Researcher: The target is an Arm DNA-binding domain-containing protein from Pseudomonas, possibly just one domain of it.

Target sequence: MGTRMPLTALQVKNAAPRERDYGLADGGGLFLWIRAAGGKSWRFRFRLDAKQSHISLGTVDKVTLAQARGGCARFRRRLLRSYYQ

Starting nanobody: QVKLEESGGGSVQTGGSLRLTCAASGRTFSIYDMGWFRQAPGKEREFVSGIEVRSGSTGYADSVKGRFTISRDNAKNTVDLQMNSLKPEDTAIYYCAALAVDEDDPDGGPSLYWGQGTQVTVSS

The predicted pose of the binder on its target:
């Protein structure tokens, strides 16, 4: 259930570094990425033709959760519409 | 994991209408976007219409704007394409597509899944 529940702003703020880099899922391909050295950023993760990819959406200091969700949704629409264009 | 099945294809005369339905099935997925593509003989597969599930935001290829309407019922795992004012150039195999997250492997994010296609033939 944890990876299926959307993140809250409090969870984003309180996510602490661990022994290794890790991600917390918001849904729809959006991840909060937390580096072991510190620092938090947004990633949109996806698969095309069985290949895993991601795009950085920026750091938590510069990009809010709402902005990251908007960016992720726009990328999903582009993936669908532009896949064969 | 996600299985897409199209229905509603067939033959109609110019000016006619058809309604396509795509049913998504599987137990461990979350769908974020759905859409329709088509492929006429000898041509590349092209985008027709798409819908973002959460917002209901829709998009259409210029060639079908005003004639085709994509819709989704929140209570169903289906998306429909209402095709009105059909023309011979709409003749193609129509494919359903979905961007979905496999909840058994959610760390990968969404993948693009395809249906088998349904034939639409528009005669003069």

With each chain numbered sequentially, rather than by an antibody scheme, how does this binder sit?

Modeller: Structures and binding effects here are all computed, so treat them as plausible guesses, not measurements. The binder's CDR3 lies along a target strand, where Gly108 and Pro110 form backbone hydrogen bonds with target Phe46 and Arg47. Acidic binder residues in all three CDRs pair with target arginines. The binder's Leu99 rests against the target helix at Arg76 and Leu80, while its framework residues Phe37 and Trp114 together cover target Leu80, Tyr83 and Tyr84.

Researcher: What does p.Asp33Ser/p.Pro110Ser do to the binder?

Modeller: It ranks lower than the starting design. In CDR1, Asp33 forms a salt bridge with target Arg76, while in CDR3, Pro110 nestles against target Gly28, Phe44 and Phe46. The serine variant cannot be placed reliably. Losing the charge, the nonpolar ring or both could be responsible.

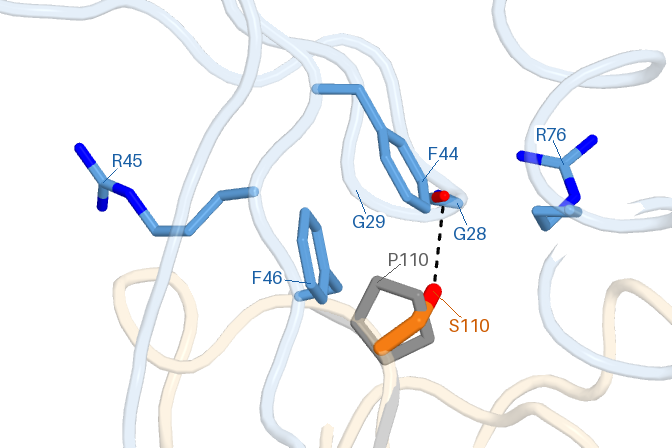
The change p.Pro110Ser near target Gly28, Phe44 and Phe46, with the old side chain gray, the new one orange and target residues blue. Only one of the repeated predictions is pictured each time, with dashes for its possible hydrogen bonds; the text follows the consensus of the predictions, so the two can differ.

Researcher: And p.Tyr32Glu/p.Glu103Pro?

Modeller: This pair underperforms in silico. Tyr32 in CDR1 lies against target Gly27, Gly28 and Arg76 and hydrogen-bonds to the Gly28 backbone. Glu103 in CDR3 pairs with target Arg4. The new arrangement is uncertain, but giving up an aromatic ring and a salt bridge is plausibly costly.

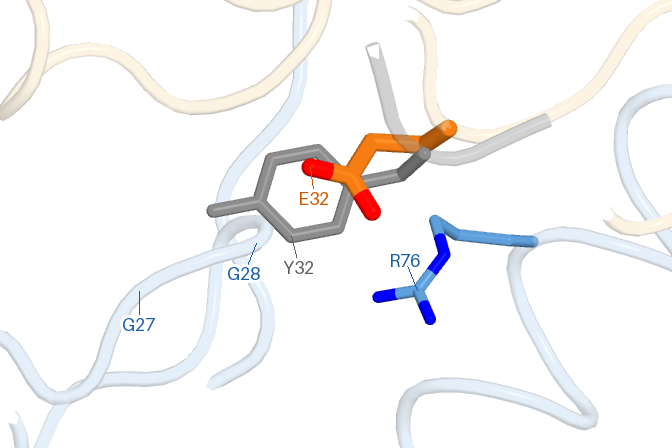
The change p.Tyr32Glu beside target Gly27, Gly28 and Arg76.

Researcher: How does p.Glu52Ile/p.Gly109Glu fare?

Modeller: It is predicted to be deleterious. Isoleucine cannot keep the salt bridges from Glu52, in CDR2, to target Arg76 and Arg77. Gly109 in CDR3 only grazes target Gly29, Arg45 and Phe46, and glutamate adds both bulk and charge there. Without a dependable pose, the cause stays open.

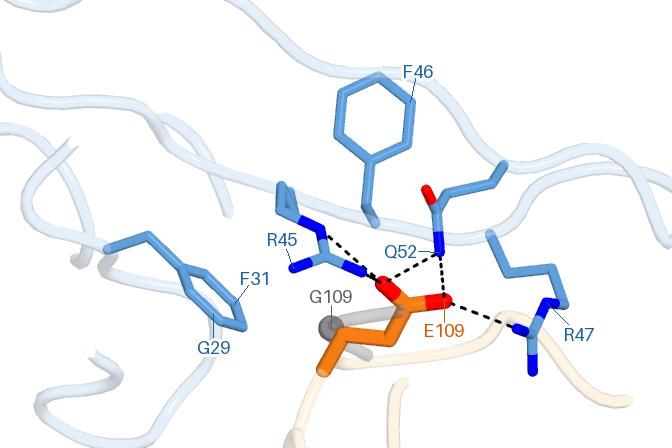
The change p.Gly109Glu among target Phe31, Arg45, Phe46 and Arg47.

Researcher: What about p.Gly50Tyr/p.Gly108Ala?

Modeller: That trial is predicted to be neutral, so the starting design remains the current lead. Gly50 in CDR2 hardly reaches target Leu80, whereas tyrosine leans on target Arg77. Ala108 preserves glycine's hydrogen bonds to target Phe46 and Gln52, which use the binder's backbone. Both additions seem to fit, without a net gain.

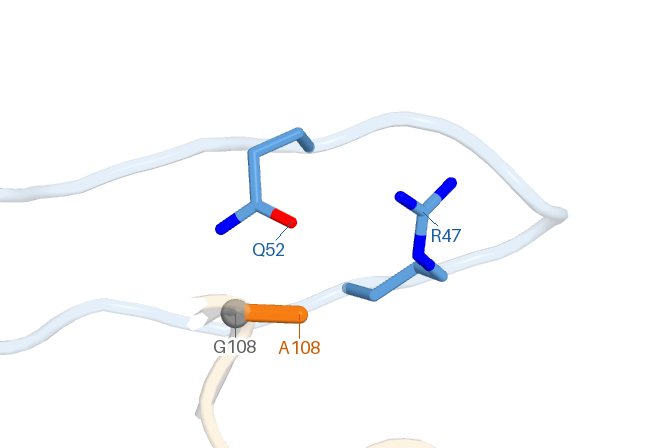
The change p.Gly108Ala next to target Arg47 and Gln52.

Researcher: What happens with p.Tyr32Glu/p.Asp33Ser?

Modeller: The design is predicted to bind more weakly, and its placement is unclear. Both original CDR1 residues engage target Arg76, one through its ring and one through its charge. An acid at position 32 apparently cannot compensate for removing the two together.

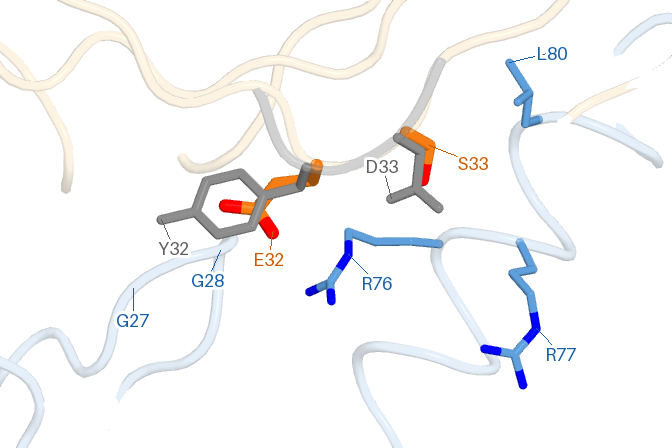
The changes p.Tyr32Glu/p.Asp33Ser near target Gly27, Gly28 and Arg76.

Researcher: And p.Tyr32Ser/p.Gly108Lys?

Modeller: It ranks lower. Serine is too small to reproduce tyrosine's coverage of target Gly27 and Gly28. Lysine brings positive charge near target Arg45 and Arg47, where glycine bonds through its backbone. Lost packing and repulsion are both possible, though no trustworthy pose confirms either.

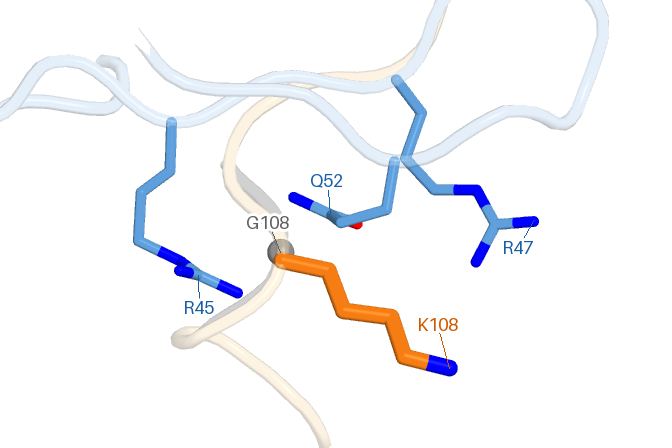
The change p.Gly108Lys beside target Arg45, Arg47 and Gln52.

Researcher: How about p.Gly108Leu/p.Leu112Phe?

Modeller: This underperforms in silico. In the current lead, Gly108 runs alongside the target strand and Leu112, further along CDR3, touches target Tyr83. Larger side chains might crowd either spot, but the variant's geometry is too uncertain to tell.

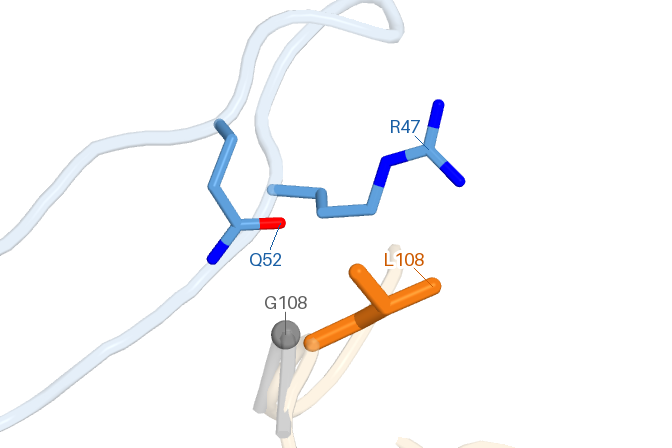
The change p.Gly108Leu with target Arg47 and Gln52.

Researcher: What does p.Ser30Arg/p.Gly109Ile give?

Modeller: It outperforms the starting design in silico and becomes the current lead. Position 30 in CDR1 has no consistent contact before or after. Ile109, however, settles against target Phe31, Arg45, Phe46, Arg47 and Gln52, a surface that glycine leaves largely uncovered. Its branched hydrocarbon suits aromatic rings and arginine stems.

The binder's Gly108 loses its hydrogen bonds, its Asp107 trades a backbone hydrogen bond for salt bridges with target Arg45 and Arg47, and its Leu99 reaches target Leu79. The added packing may explain the gain, although neither change is tested alone.

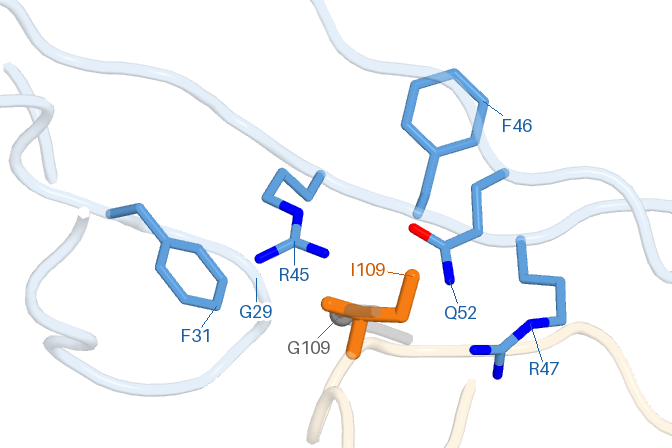
The change p.Gly109Ile among target Phe31, Arg45, Phe46, Arg47 and Gln52.

Researcher: Building on that, what about p.Asp33Glu/p.Glu103Asp?

Modeller: The modelled interface improves, and both changes join the current lead. The longer Glu33 exchanges aspartate's salt bridge with target Arg76 for contact with target Leu80, including a hydrogen bond to its backbone. The shorter Asp103 lets go of target Arg4 and merely brushes Thr3.

Elsewhere, binder Leu112 gains a backbone hydrogen bond with target Arg47, binder Pro110 swaps contact with target Phe46 for Arg76, and binder Glu52 loses its bridge to Arg76. Better backbone pairing may outweigh the losses, but these mixed contacts offer no simple explanation.

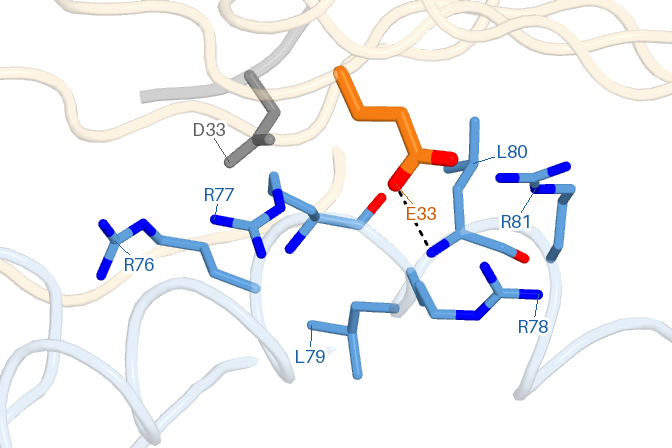
The change p.Asp33Glu beside target Arg76, Arg77, Leu80 and Arg81.

Researcher: And p.Gly35Asp/p.Pro110Arg?

Modeller: It ranks far lower, with no reliable placement. Gly35 in CDR1 just skims target Leu80, so aspartate would put a charge by a nonpolar side chain. Pro110 fits against target Gly28, Gly29, Phe44 and Arg76, where a long, positive arginine could be crowded or repelled.

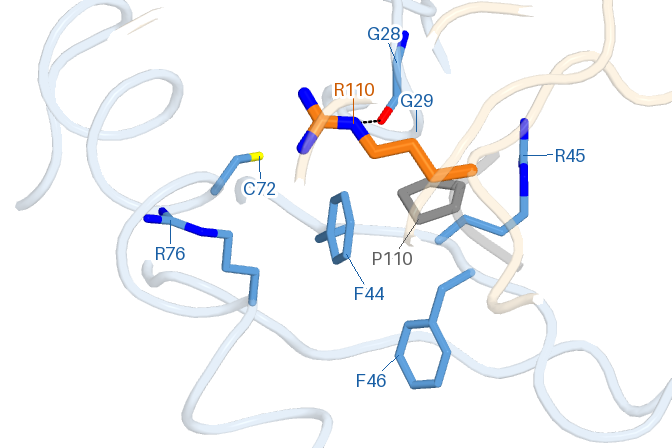
The change p.Pro110Arg near target Phe44, Phe46 and Arg76.

Researcher: How does p.Leu99Trp/p.Leu112Met compare?

Modeller: It is predicted to bind more weakly. In CDR3, Trp99 keeps leucine's contacts with target Arg76 and Leu79 and adds Phe46 and Leu80. Met112 retains the backbone bond to target Arg47 and the packing against Leu48 and Leu80. These contacts do not explain the decline: touching more of the target need not mean fitting better.

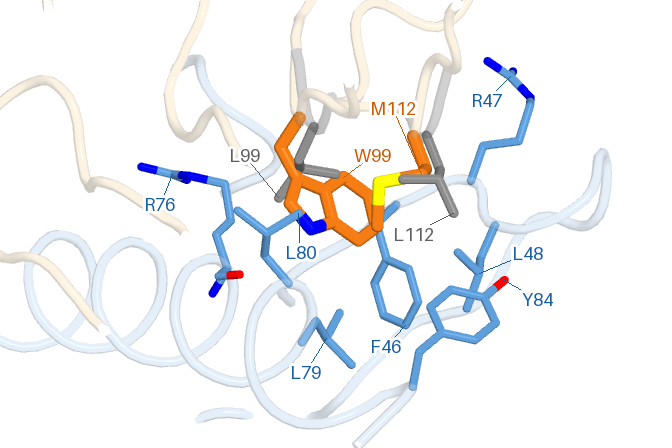
The changes p.Leu99Trp/p.Leu112Met among target Phe46, Leu48, Leu79 and Leu80.

Researcher: What about p.Ser111Arg/p.Leu112Phe?

Modeller: The pair is predicted to be strongly deleterious. Ser111 in CDR3 hydrogen-bonds to target Arg47, so arginine would bring like charges together. Phenylalanine may also fit poorly where leucine meets target Leu48 and Leu80. Both ideas are tentative, because no convincing pose emerges.

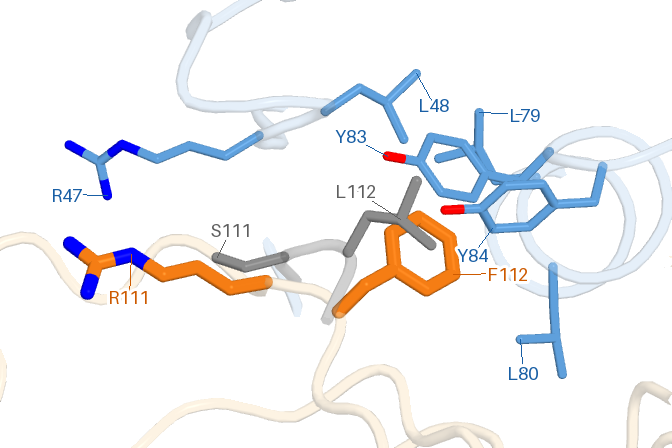
The changes p.Ser111Arg/p.Leu112Phe near target Arg47, Leu48, Leu80 and Tyr83.

Researcher: And p.Gly59Pro/p.Leu112Gln?

Modeller: The modelled interface deteriorates sharply. In CDR2, Pro59 meets target Arg77, whereas glycine only grazes Arg81. Gln112 hydrogen-bonds to the backbone of target Leu79 and touches Leu80 and Tyr83, but lacks leucine's Leu48 contact and backbone bond with Arg47. Binder Ser111 also loses its bond to Arg47. A loosened grip on the strand may outweigh the contacts gained, though proline could also distort CDR2.

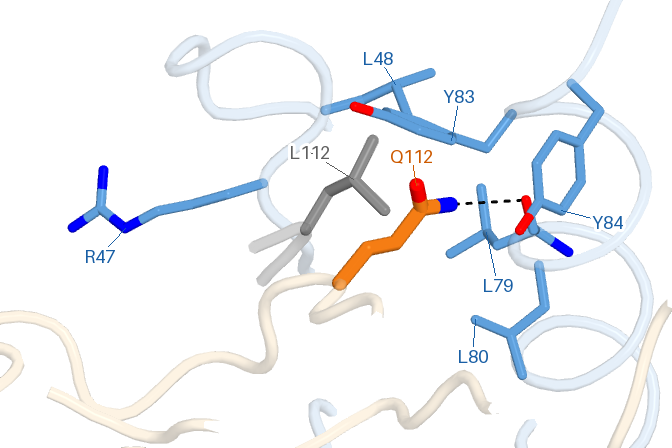
The change p.Leu112Gln among target Arg47, Leu48, Leu79, Leu80 and Tyr83.

Researcher: What happens with p.Leu99Gln/p.Pro110Val?

Modeller: It underperforms in silico. Where Leu99 rests on target Arg76 and Leu79, glutamine touches Leu79 and Leu80 and hydrogen-bonds to the helix backbone. Val110 keeps proline's backbone bond to target Arg47 and its Phe44 contact, but loses Gly28, Gly29 and Arg76. Burying a polar amide may cost more than its hydrogen bonds return, although this trial alone cannot separate the changes.

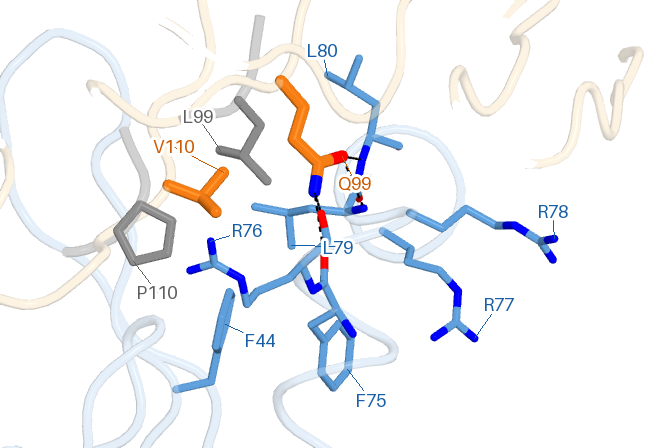
The changes p.Leu99Gln/p.Pro110Val near target Phe44, Arg76, Leu79 and Leu80.

Researcher: And p.Pro110Val alone?

Modeller: It is predicted to bind much more tightly and becomes the current lead. Valine keeps the backbone bond with target Arg47 and the contacts with Gly28, Gly29 and Phe44, and it reaches Phe46 instead of Arg76. A compact, nonpolar residue that favors extended backbones probably suits this aromatic patch. Binder Glu33 also gains contact with target Arg76 and a salt bridge to Arg81, and the backbone of binder Ser57 bonds to that same Arg81.

The comparison points to p.Leu99Gln as the liability in the previous trial, where it masks a favorable change.

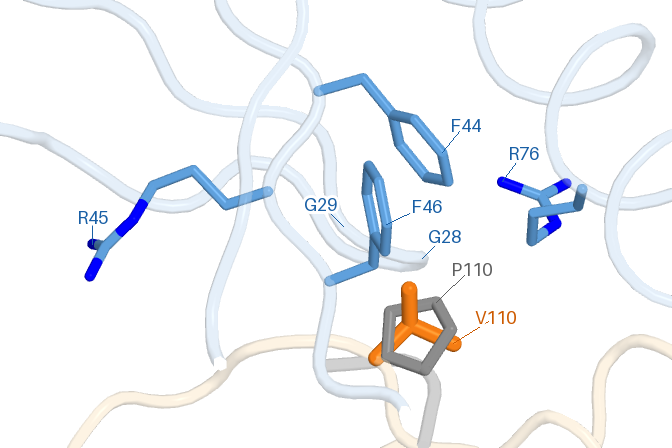
The change p.Pro110Val beside target Gly28, Gly29, Phe44 and Phe46.

Researcher: How does p.Glu33Gln/p.Ser57Gln do?

Modeller: It ranks far lower. Gln33 still lies against target Arg76 and Arg77, but the neutral amide cannot keep the salt bridge to Arg81. In CDR2, Gln57 hydrogen-bonds to target Arg77, replacing serine's backbone bond to Arg81. Both changes thus withdraw from target Arg81, a plausible reason for the drop.

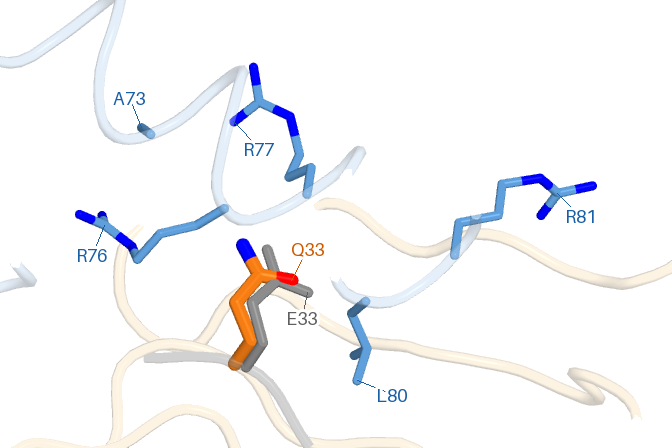
The change p.Glu33Gln near target Arg76, Arg77 and Arg81.

Researcher: What about p.Asp103Met/p.Asp107Thr?

Modeller: That is predicted to be deleterious. In the current lead, Asp103 touches target Gly2 and Thr3, while Asp107 has a salt bridge to target Arg47 and a hydrogen bond to Gln52. Both replacements make only glancing contact. Removing CDR3 acids probably sacrifices attraction to this basic surface.

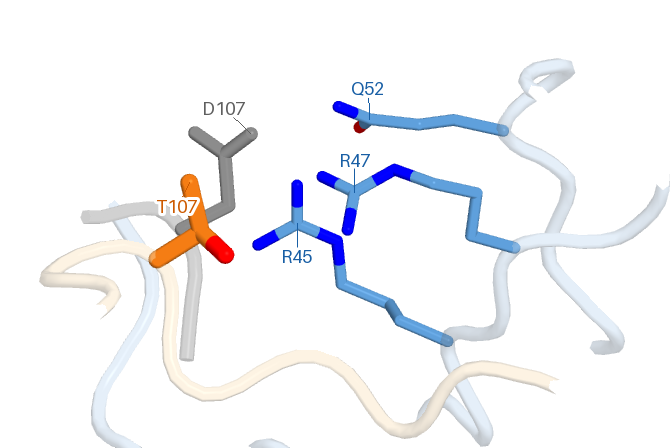
The change p.Asp107Thr beside target Arg45, Arg47 and Gln52.

Researcher: Which design comes out best overall?

Modeller: The one carrying p.Ser30Arg/p.Asp33Glu/p.Glu103Asp/p.Gly109Ile/p.Pro110Val. It ranks far higher than the start, and its interface is predicted with confidence.

Final sequence: QVKLEESGGGSVQTGGSLRLTCAASGRTFRIYEMGWFRQAPGKEREFVSGIEVRSGSTGYADSVKGRFTISRDNAKNTVDLQMNSLKPEDTAIYYCAALAVDDDDPDGIVSLYWGQGTQVTVSS

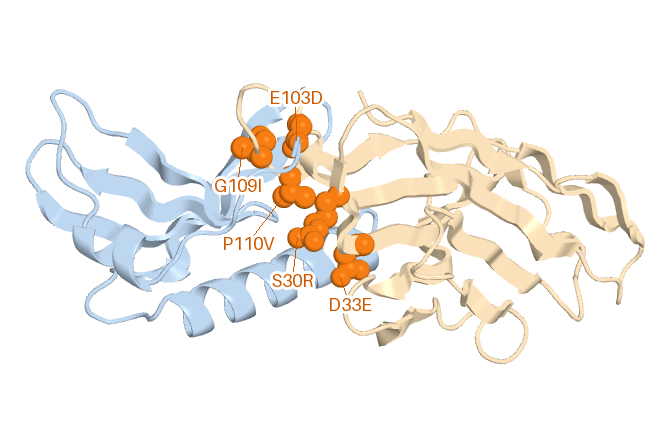
The whole final complex, with the target pale blue, the binder pale orange and side chains that differ from the start as orange spheres.

Researcher: So what does this target want from a binder?

Modeller: The predictions favor a CDR3 that pairs its backbone with target Arg47 and presents branched, nonpolar side chains. Val110, against target Phe44 and Phe46, has the clearest support. Ile109 covers the surface around target Phe31, Leu112 meets target Leu48 and Tyr83, and Leu99 rests on the helix. Aromatic binder residues complete the packing: Tyr32 at target Gly28, and Phe37 and Trp114 at target Tyr83 and Tyr84.

Around that core, they favor binder acids facing target arginines: Glu33 with Arg81, Glu52 with Arg77, and Asp105 and Asp107 with Arg47.

They disfavor glutamine at binder position 99. With less certainty, since the evidence comes from paired changes, they also disfavor removing Tyr32 or the interface acids, adding positive charge at 108, 110 or 111, and replacing the leucines at 99 and 112 with bulkier or more polar residues.